A nanobody against a monooxygenase: mutations at the interface

The starting design is a 117-residue nanobody (VHH) that sits against a largely helical face of its target, a monooxygenase. All structures and binding outcomes described here are inferred by computation, and none has been measured.

Target sequence: MHIQVINFGINVSQKDFVAEAEGVAPVFATMPGLIGKYWLGDEENGIYGGVYIWENKEACEAYKSGEVFSAVMTGMGFVDPTSKDFGVIESLTAMTT

Starting nanobody: EVQLVESGGGLVQPGGSLTLSCAASGFDFSLSLMAWYRQAPGKKRELVAFILSRLITNYMDSVKGRFTISRDNAKNSVYLQMNSLRAEDTAVYYCAAKLPGETEYSWGQGTLVTVSS

Predicted complex (target, then binder):
């Protein structure tokens, strides 16, 4: 299991972002090696993003080399994007799951 | 049975504009990543722009601010508006699609754009 956290600002309203995201969310359902994605929003502070649960690091790295990730990190629609990803400390995680 | 048919190529003067269109069929268009690539003579095929949604787009650096990619899911079509054309934009332009869950593009046959005085 490998976990990725992406954050960014947006240049549109939250309503418009959610409407556009609804159209693309099914694409993530077919994304190779993605166990799940939690869509994040903080309208008060204008911070959005996702928590990505990957089967393994290789699936995360494949996503990071793809078009969707490049649009988030270098495209014009996302403000100050960040991406951090982590392996899971399994022994500690097992104690709290 | 994926079909991608480009149109709108032609001869245009430097500083001019063209709109390329790509009509798509045989796959789930609305969930596919659509792209324009181009290939100049003796050069490798290069990505020009891609679109998944209005929020998920990107462009190669040399065309940013001049080219706009768009899609119309009701018409199963993708477009490339090309403004302020330059001689280096001369190429065969290809429509391409990456279907959901796939890692490889499907390709159209291309449309020629010639930018010349």
């Amino acid at each position: 299991m490998h976990i990725q956290v992406i954050n960014f600002g947006i240049n549109v309203s939250q309503k418009d972002f959610v409407a556009e995201a609804e159209g693309v969310a099914p694409v993530f359902a077919t994304m190779p090696g993605l166990i799940g994605k939690y869509w994040l929003g903080d309208e008060e502070n204008g911070i959005y993003g996702g928590v990505y649960i990957w089967e393994n690091k290789e699936a995360c790295e494949a996503y990071k080399s793809g078009e969707v990730f490049s649009a988030v990190m270098t495209g014009m629609g996302f403000v100050d994007p960040t991406s951090k990803d982590f392996g899971v400390i399994e022994s500690l995680t097992a104690m709290t799951t | 049975e994926v079909q991608l048919v480009e149109s709108g190529g032609g001869l245009v003067q430097p500083g001019g504009s063209l709109t390329l269109s790509c009509a798509a069929s045989g796959f789930d268009f609305s969930l596919s990543l659509m792209a324009w690539y181009r290939q100049a003579p003796g050069k490798k095929r290069e990505l020009v722009a891609f679109i998944l949604s209005r929020l998920i787009t990107n462009y190669m650096d040399s065309v940013k601010g001049r080219f706009t990619i768009s899609r119309d899911n009701a018409k199963n079509s993708v477009y490339l508006q090309m403004n302020s054309l330059r001689a280096e934009d001369t190429a065969v332009y290809y429509c391409a699609a990456k279907l959901p869950g796939e890692t490889e593009y499907s390709w159209g046959q291309g449309t020629l754009v010639t930018v010349s005085s």

Residues are numbered sequentially along each chain, without an antibody scheme. The binder's CDR2 supplies much of the interface: Phe50 lies against target Glu67 and Ala71, while Leu52, Leu55 and Ile56 cover a hydrophobic patch that includes target Phe17, Val24 and Val68. Binder Arg54 and Lys98 form salt bridges with target Glu20 and Glu67, respectively. Each candidate mutates the binder and is compared with the reference, the best design up to that point.

1. The first candidate is L55G+G101F+Y105F. In the reference, Leu55 contacts target Val12, Phe17 and Glu20, Gly101 grazes target Thr30 and Pro32, and Tyr105 hydrogen-bonds to target Glu67. Predicted affinity is greatly diminished. No reliable pose emerges, so the cause is uncertain, although removing both a hydrophobic side chain and a bonding hydroxyl is plausibly costly.

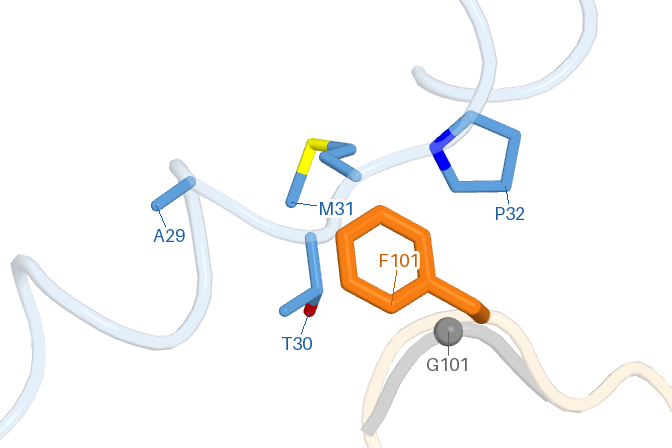
G101F laid onto the earlier design's pose, with the old side chain in gray, the new one in orange and target Ala29, Thr30, Met31 and Pro32 in blue. Each close-up shows one of several predicted models, with close polar atoms joined by dashes; the text follows the consensus of the predictions, so the two can differ.

2. L31D+L55T+T57Q alters Leu31, which rests on target Pro26 and Val27, Leu55 in its hydrophobic patch, and Thr57, which skims target Ala71 and Gly75. The bottom line is poorer predicted binding. Asp31 and Gln57 make only faint contact, Thr55 retains just target Glu20, and binder Arg54 loses its salt bridge. Polar replacements for the leucines probably cover this nonpolar surface less well.

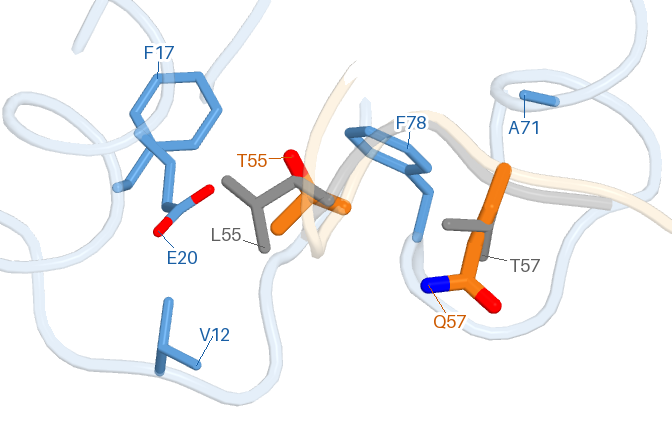
L55T and T57Q with target Val12, Phe17, Glu20, Ala71 and Phe78.

3. F50Y adds a hydroxyl to the ring lying against target Glu67 and Ala71. This candidate is predicted to bind more strongly and becomes the reference. Tyr50 keeps that packing and hydrogen-bonds to the backbone of the same residues. These bonds likely explain the gain, outweighing a lost contact between binder Leu52 and target Val24.

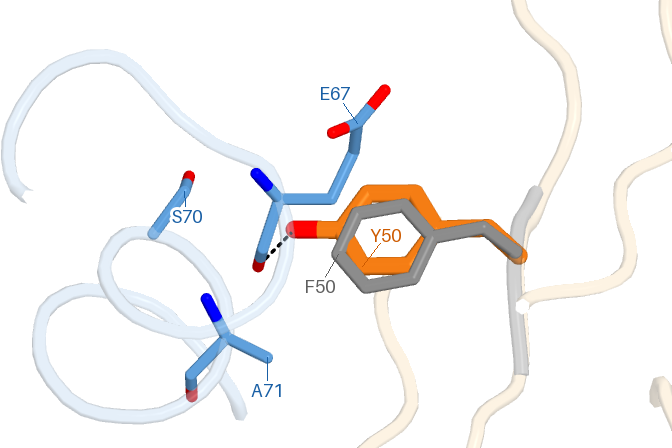
F50Y with target Glu67, Ser70 and Ala71.

4. T57Q+G101S changes peripheral residues: Thr57 brushes target Ala71 and Gly75, and Gly101 brushes target Thr30 and Pro32. Computed affinity improves, and both mutations are carried forward. Gln57 stays peripheral, but Ser101 settles against target Pro32. Binder Ile56 and Pro100 gain target Phe78 and Val27, respectively, while some other contacts lapse. Closer CDR3 packing may help, though neither mutation is tested alone.

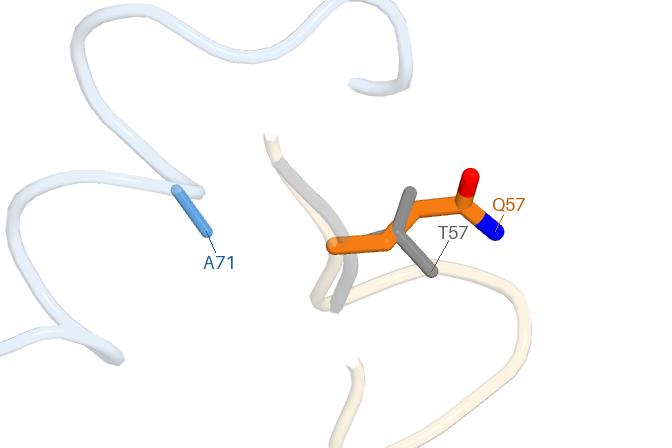
T57Q beside target Ala71.

5. R54E+Y105H replaces Arg54, salt-bridged to target Glu20, and Tyr105, hydrogen-bonded to target Glu67. The net result is poorer modelled binding. Glu54 still touches Glu20 but cannot form the bridge, and His105 has no lasting target contact. Either the pairing of like charges or the missing hydrogen bond could be responsible.

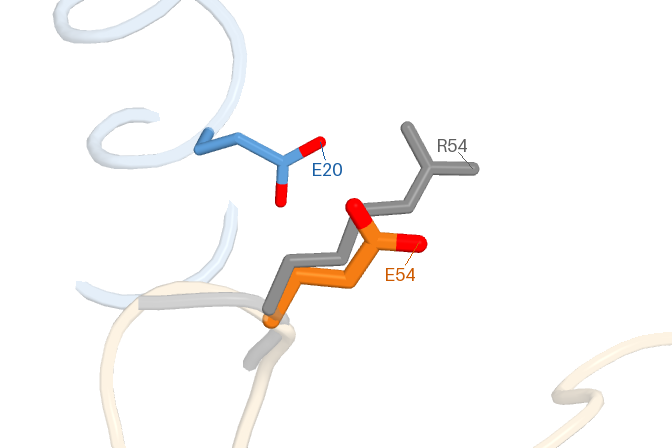
R54E beside target Glu20.

6. Y50R+I56Q exchanges Tyr50, bonded to the backbone of target Glu67 and Ala71, and Ile56, which lies on target Val68 and Phe78. The candidate is expected to bind far more weakly than the reference. It cannot be placed with confidence, but flexible polar side chains are presumably poor substitutes for aromatic and aliphatic packing here.

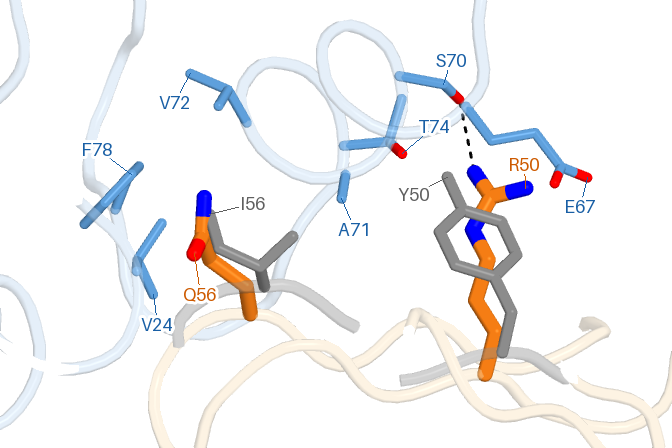
Y50R and I56Q with target residues including Val24, Glu67, Ala71 and Phe78.

7. L55N+N58H+P100F affects Leu55, against target Phe17 and Glu20; Asn58, which touches target Ala71 and hydrogen-bonds to Thr74; and Pro100, against target Val27. Predicted affinity falls sharply. Without a dependable pose, contacts cannot explain the loss, though it agrees with the earlier candidates that gave up a hydrophobic side chain at position 55.

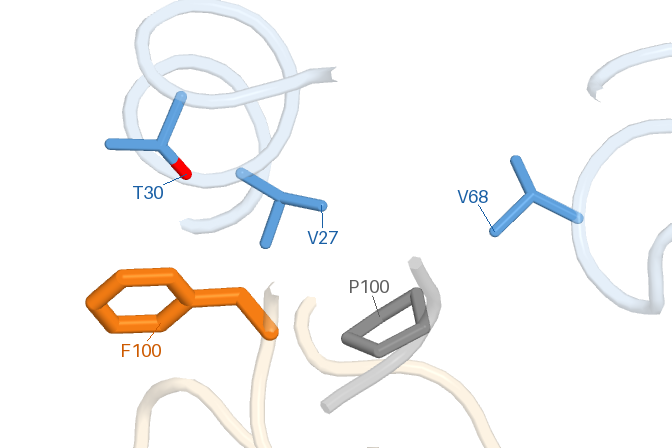
P100F laid onto the earlier design's pose, with target Val27, Thr30 and Val68.

8. Y50F+R54P+N58D changes Tyr50, bonded to the target backbone, Arg54, paired with target Glu20, and Asn58, which meets target Ala71 and Thr74. The outcome is much poorer predicted binding. Phe50 packs without hydrogen bonds, Pro54 touches Glu20 without a salt bridge, and Asp58 keeps the Thr74 bond but leaves Ala71. The lost polar interactions may add up, but their shares cannot be separated.

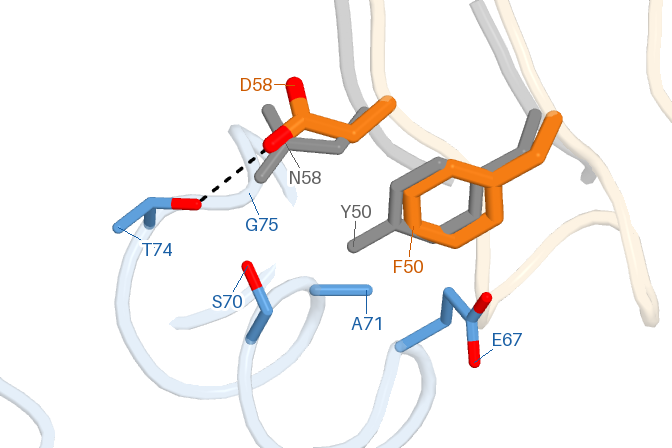
Y50F and N58D with target Glu67, Ser70, Ala71, Thr74 and Gly75.

9. S32Y+R54P+I56L involves Ser32, which has no persistent target contact, Arg54, bridged to target Glu20, and Ile56, on target Val68 and Phe78. This candidate is computed to bind more strongly and becomes the reference. Tyr32 remains out of contact, while Leu56 nestles among target Val24, Ala71, Val72 and Phe78. Pro54 gives up the salt bridge, but binder Ser53 and the Leu55 backbone now hydrogen-bond to Glu20. Better hydrophobic fit and these new bonds probably more than compensate.

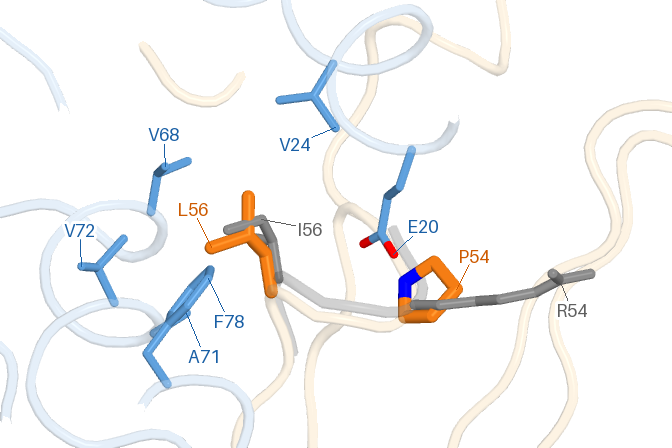
I56L and R54P with target Glu20, Val24, Val68, Ala71, Val72 and Phe78.

10. L55I+P100W+Y105N replaces Leu55, now against target Val12, Glu20, Gly77 and Phe78; Pro100, on target Val27 and Val68; and Tyr105, bonded to target Glu67. Modelled affinity is greatly reduced. Ile55 contacts target Phe17 and Glu20 without the backbone bond, and Asn105 disengages. Trp100 reaches target Val27, Thr30 and Met31, but binder Leu31 loses its packing and Ser53 its hydrogen bond. The new shapes may unsettle neighbouring contacts.

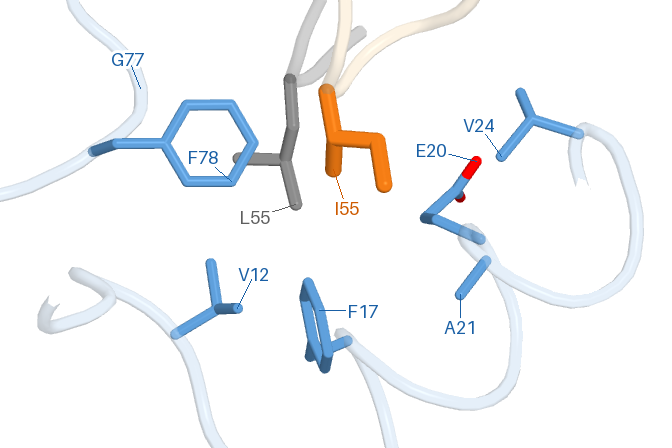
L55I with target residues including Val12, Phe17, Glu20 and Phe78.

11. S30I+N58S+S101Y alters Ser30, which grazes target Val27, Asn58, bonded to target Thr74, and Ser101, against target Pro32. On balance, predicted binding is poorer. Ile30 gains target Gly23, and Tyr101 spreads over target Thr30, Met31 and Pro32, hydrogen-bonding to Thr30. However, Ser58 loses the Thr74 bond, binder Tyr50 lets go of target Ala71, and binder Leu56 of target Val72. Gains at the rim apparently fail to repay losses in CDR2.

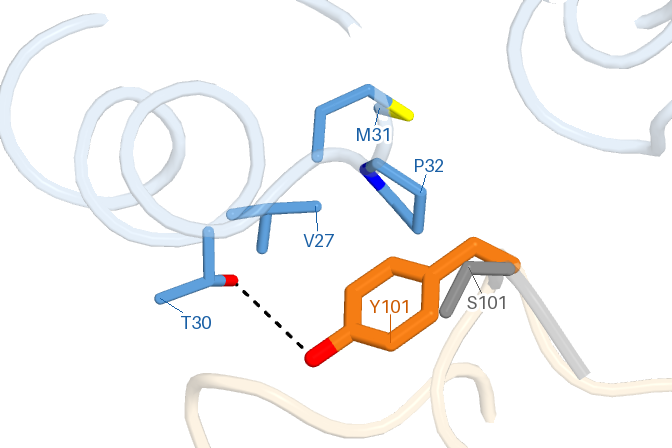
S101Y with target Val27, Thr30, Met31 and Pro32.

12. L31I+Q57M+N58Y changes Leu31, on target Pro26 and Val27, Gln57, loosely near target Ala71 and Gly75, and Asn58, bonded to target Thr74. The candidate is predicted to bind far more weakly. All the new side chains make only glancing contact, and binder Tyr50 and Ser53 lose their bonds to target Ala71 and Glu20, respectively. As in candidate 11, losing the Thr74 bond accompanies a looser Tyr50, suggesting that these interactions support each other.

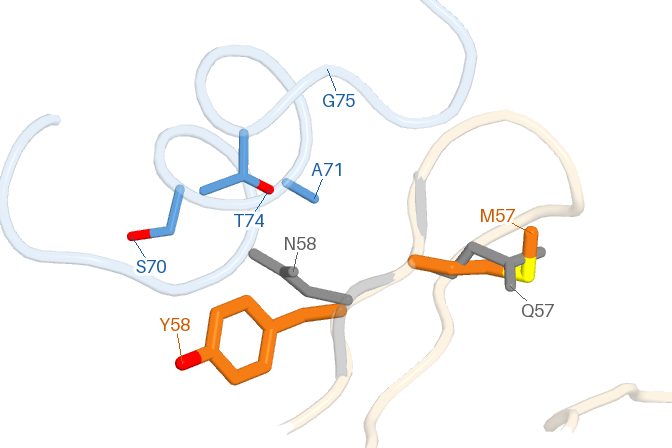
N58Y and Q57M with target Ser70, Ala71, Thr74 and Gly75.

13. L56I restores the starting residue where Leu56 meets target Val24, Ala71, Val72 and Phe78. Expected affinity is diminished. Ile56 keeps Val24 and Phe78 but trades Ala71 and Val72 for target Val68, and the hydrogen bonds from binder Ser53 and Leu55 to target Glu20 disappear. This isolates a contribution from Leu56, whose branching farther from the backbone may seat the whole loop better.

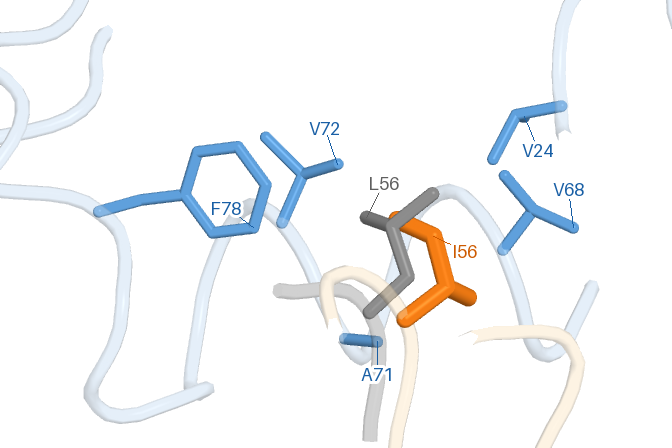
L56I with target Val24, Val68, Ala71, Val72 and Phe78.

14. P54N replaces the proline resting against target Glu20. The bottom line is much poorer computed binding. The Asn54 backbone hydrogen-bonds to Glu20, but binder Ser53 loses its hold on that residue and binder Leu31 leaves target Val27. Proline restricts backbone rotation, so its value here probably lies in shaping the loop.

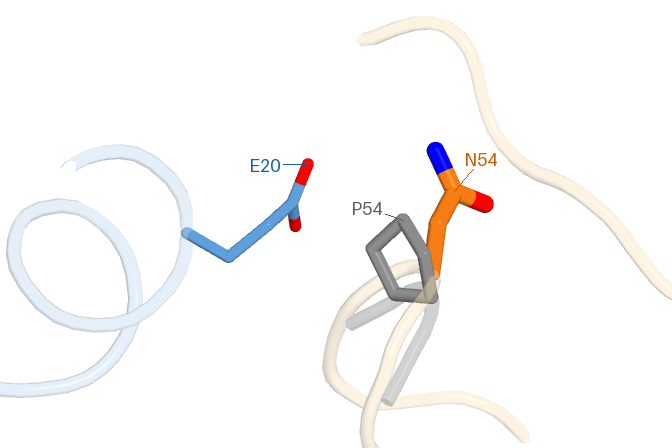
P54N beside target Glu20.

15. S30R+Y50D puts charges in place of Ser30, which skims target Val27, and Tyr50, which engages target Glu67 and Ala71. This candidate is modelled as binding more weakly than the reference. Arg30 remains marginal, Asp50 sits close to the like-charged Glu67 without the backbone bonds, and binder Asn58 shifts from target Thr74 to Glu67 and Ser70. Repulsion and loss of the ring are likely causes.

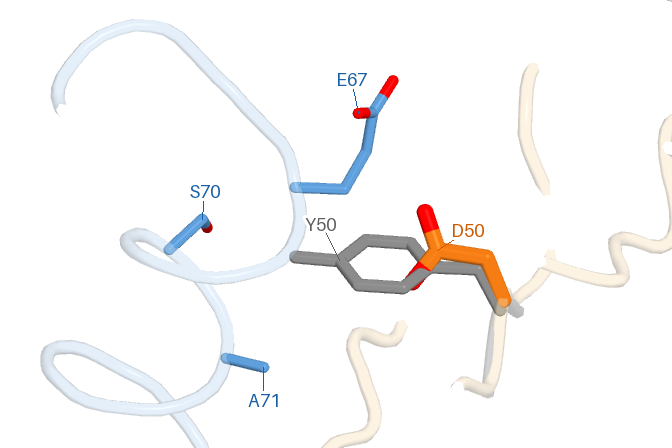
Y50D with target Glu67, Ser70 and Ala71.

16. L33I+Y50F+S101G alters Leu33, against target Glu67, Tyr50, bonded to the target backbone, and Ser101, against target Pro32. Predicted affinity declines. Ile33 and Phe50 preserve their packing, but the backbone bonds vanish and Gly101 scarcely reaches Pro32. The result is consistent with the value of the hydroxyl in candidate 3, although the other mutations may contribute.

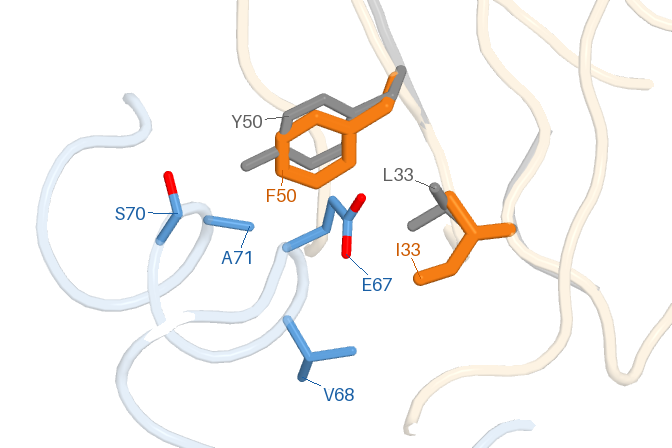
Y50F and L33I with target Glu67, Val68, Ser70 and Ala71.

17. Y50L+L56I changes Tyr50, on target Glu67 and Ala71, and Leu56, among target Val24, Ala71, Val72 and Phe78. The result is far poorer predicted binding. Leu50 keeps only its packing against Glu67, and Ile56 makes little more than passing contact. The loss exceeds that of L56I alone, suggesting that hydrophobicity cannot replace the tyrosine's ring and hydroxyl.

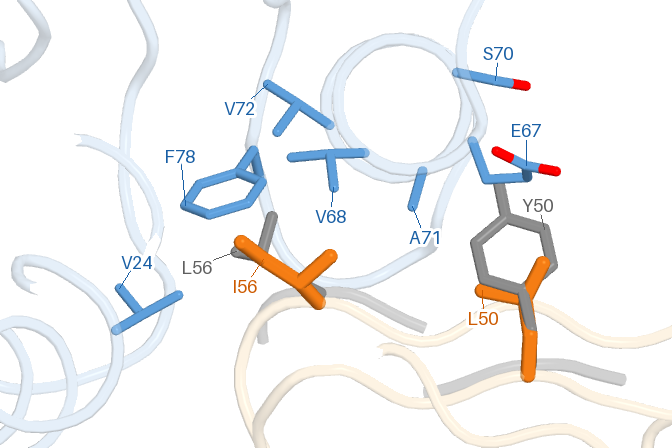
L56I and Y50L with target residues including Val24, Glu67, Ala71 and Phe78.

18. L56F introduces an aromatic ring where Leu56 contacts target Val24, Ala71, Val72 and Phe78. The candidate is expected to bind more weakly than the reference. Phe56 keeps all these partners and adds target Phe28 and Val68, so the contacts do not explain the decline. Crowding by the larger ring is one possibility.

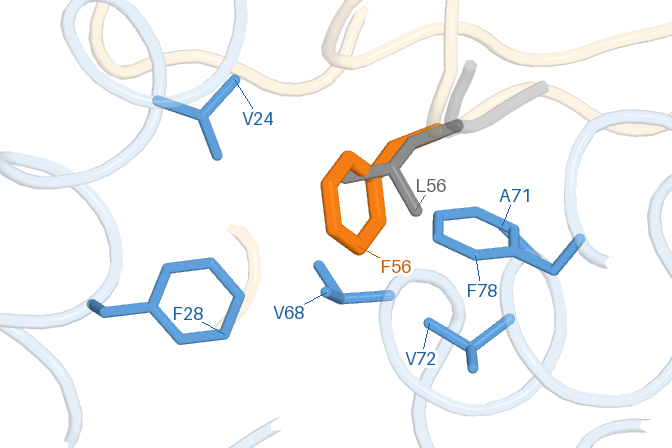
L56F with target Val24, Phe28, Val68, Ala71, Val72 and Phe78.

The best design overall is candidate 9, which differs from the start by S32Y+F50Y+R54P+I56L+T57Q+G101S. It is predicted to bind far better than the starting nanobody, and its interface is modelled with confidence.

Final nanobody: EVQLVESGGGLVQPGGSLTLSCAASGFDFSLYLMAWYRQAPGKKRELVAYILSPLLQNYMDSVKGRFTISRDNAKNSVYLQMNSLRAEDTAVYYCAAKLPSETEYSWGQGTLVTVSS

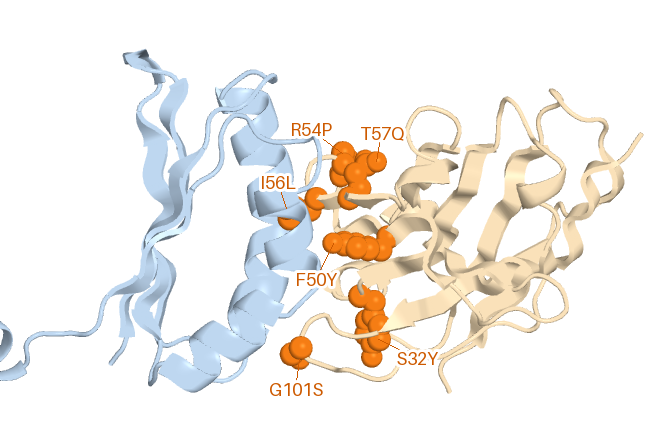
The whole final complex, with the target in pale blue, the binder in pale orange and the side chains that differ from the start as orange spheres.

Against this target, the predictions favor a binder anchored by CDR2. Single mutations give the firmest support to tyrosine at position 50, bonding to the backbone of target Glu67 and Ala71; proline at 54, which appears to position binder Ser53 and Leu55 around target Glu20; and leucine at 56, which suits the patch around target Val24, Val72 and Phe78 better than isoleucine or phenylalanine. The preference for proline is established only alongside Tyr50 and Leu56.

Combined mutations lend more tentative support to leucines at binder positions 31 and 55, asparagine at 58 for target Thr74, proline at 100, serine at 101 and tyrosine at 105 for target Glu67. Binder Lys98 also pairs with Glu67 but is never varied, and Tyr32 and Gln57 have no demonstrated benefit of their own. The predictions disfavor acidic side chains beside target Glu20 or Glu67, small or polar replacements on the hydrophobic patch, and bulky additions at the rim that come at the expense of the CDR2 hydrogen bonds.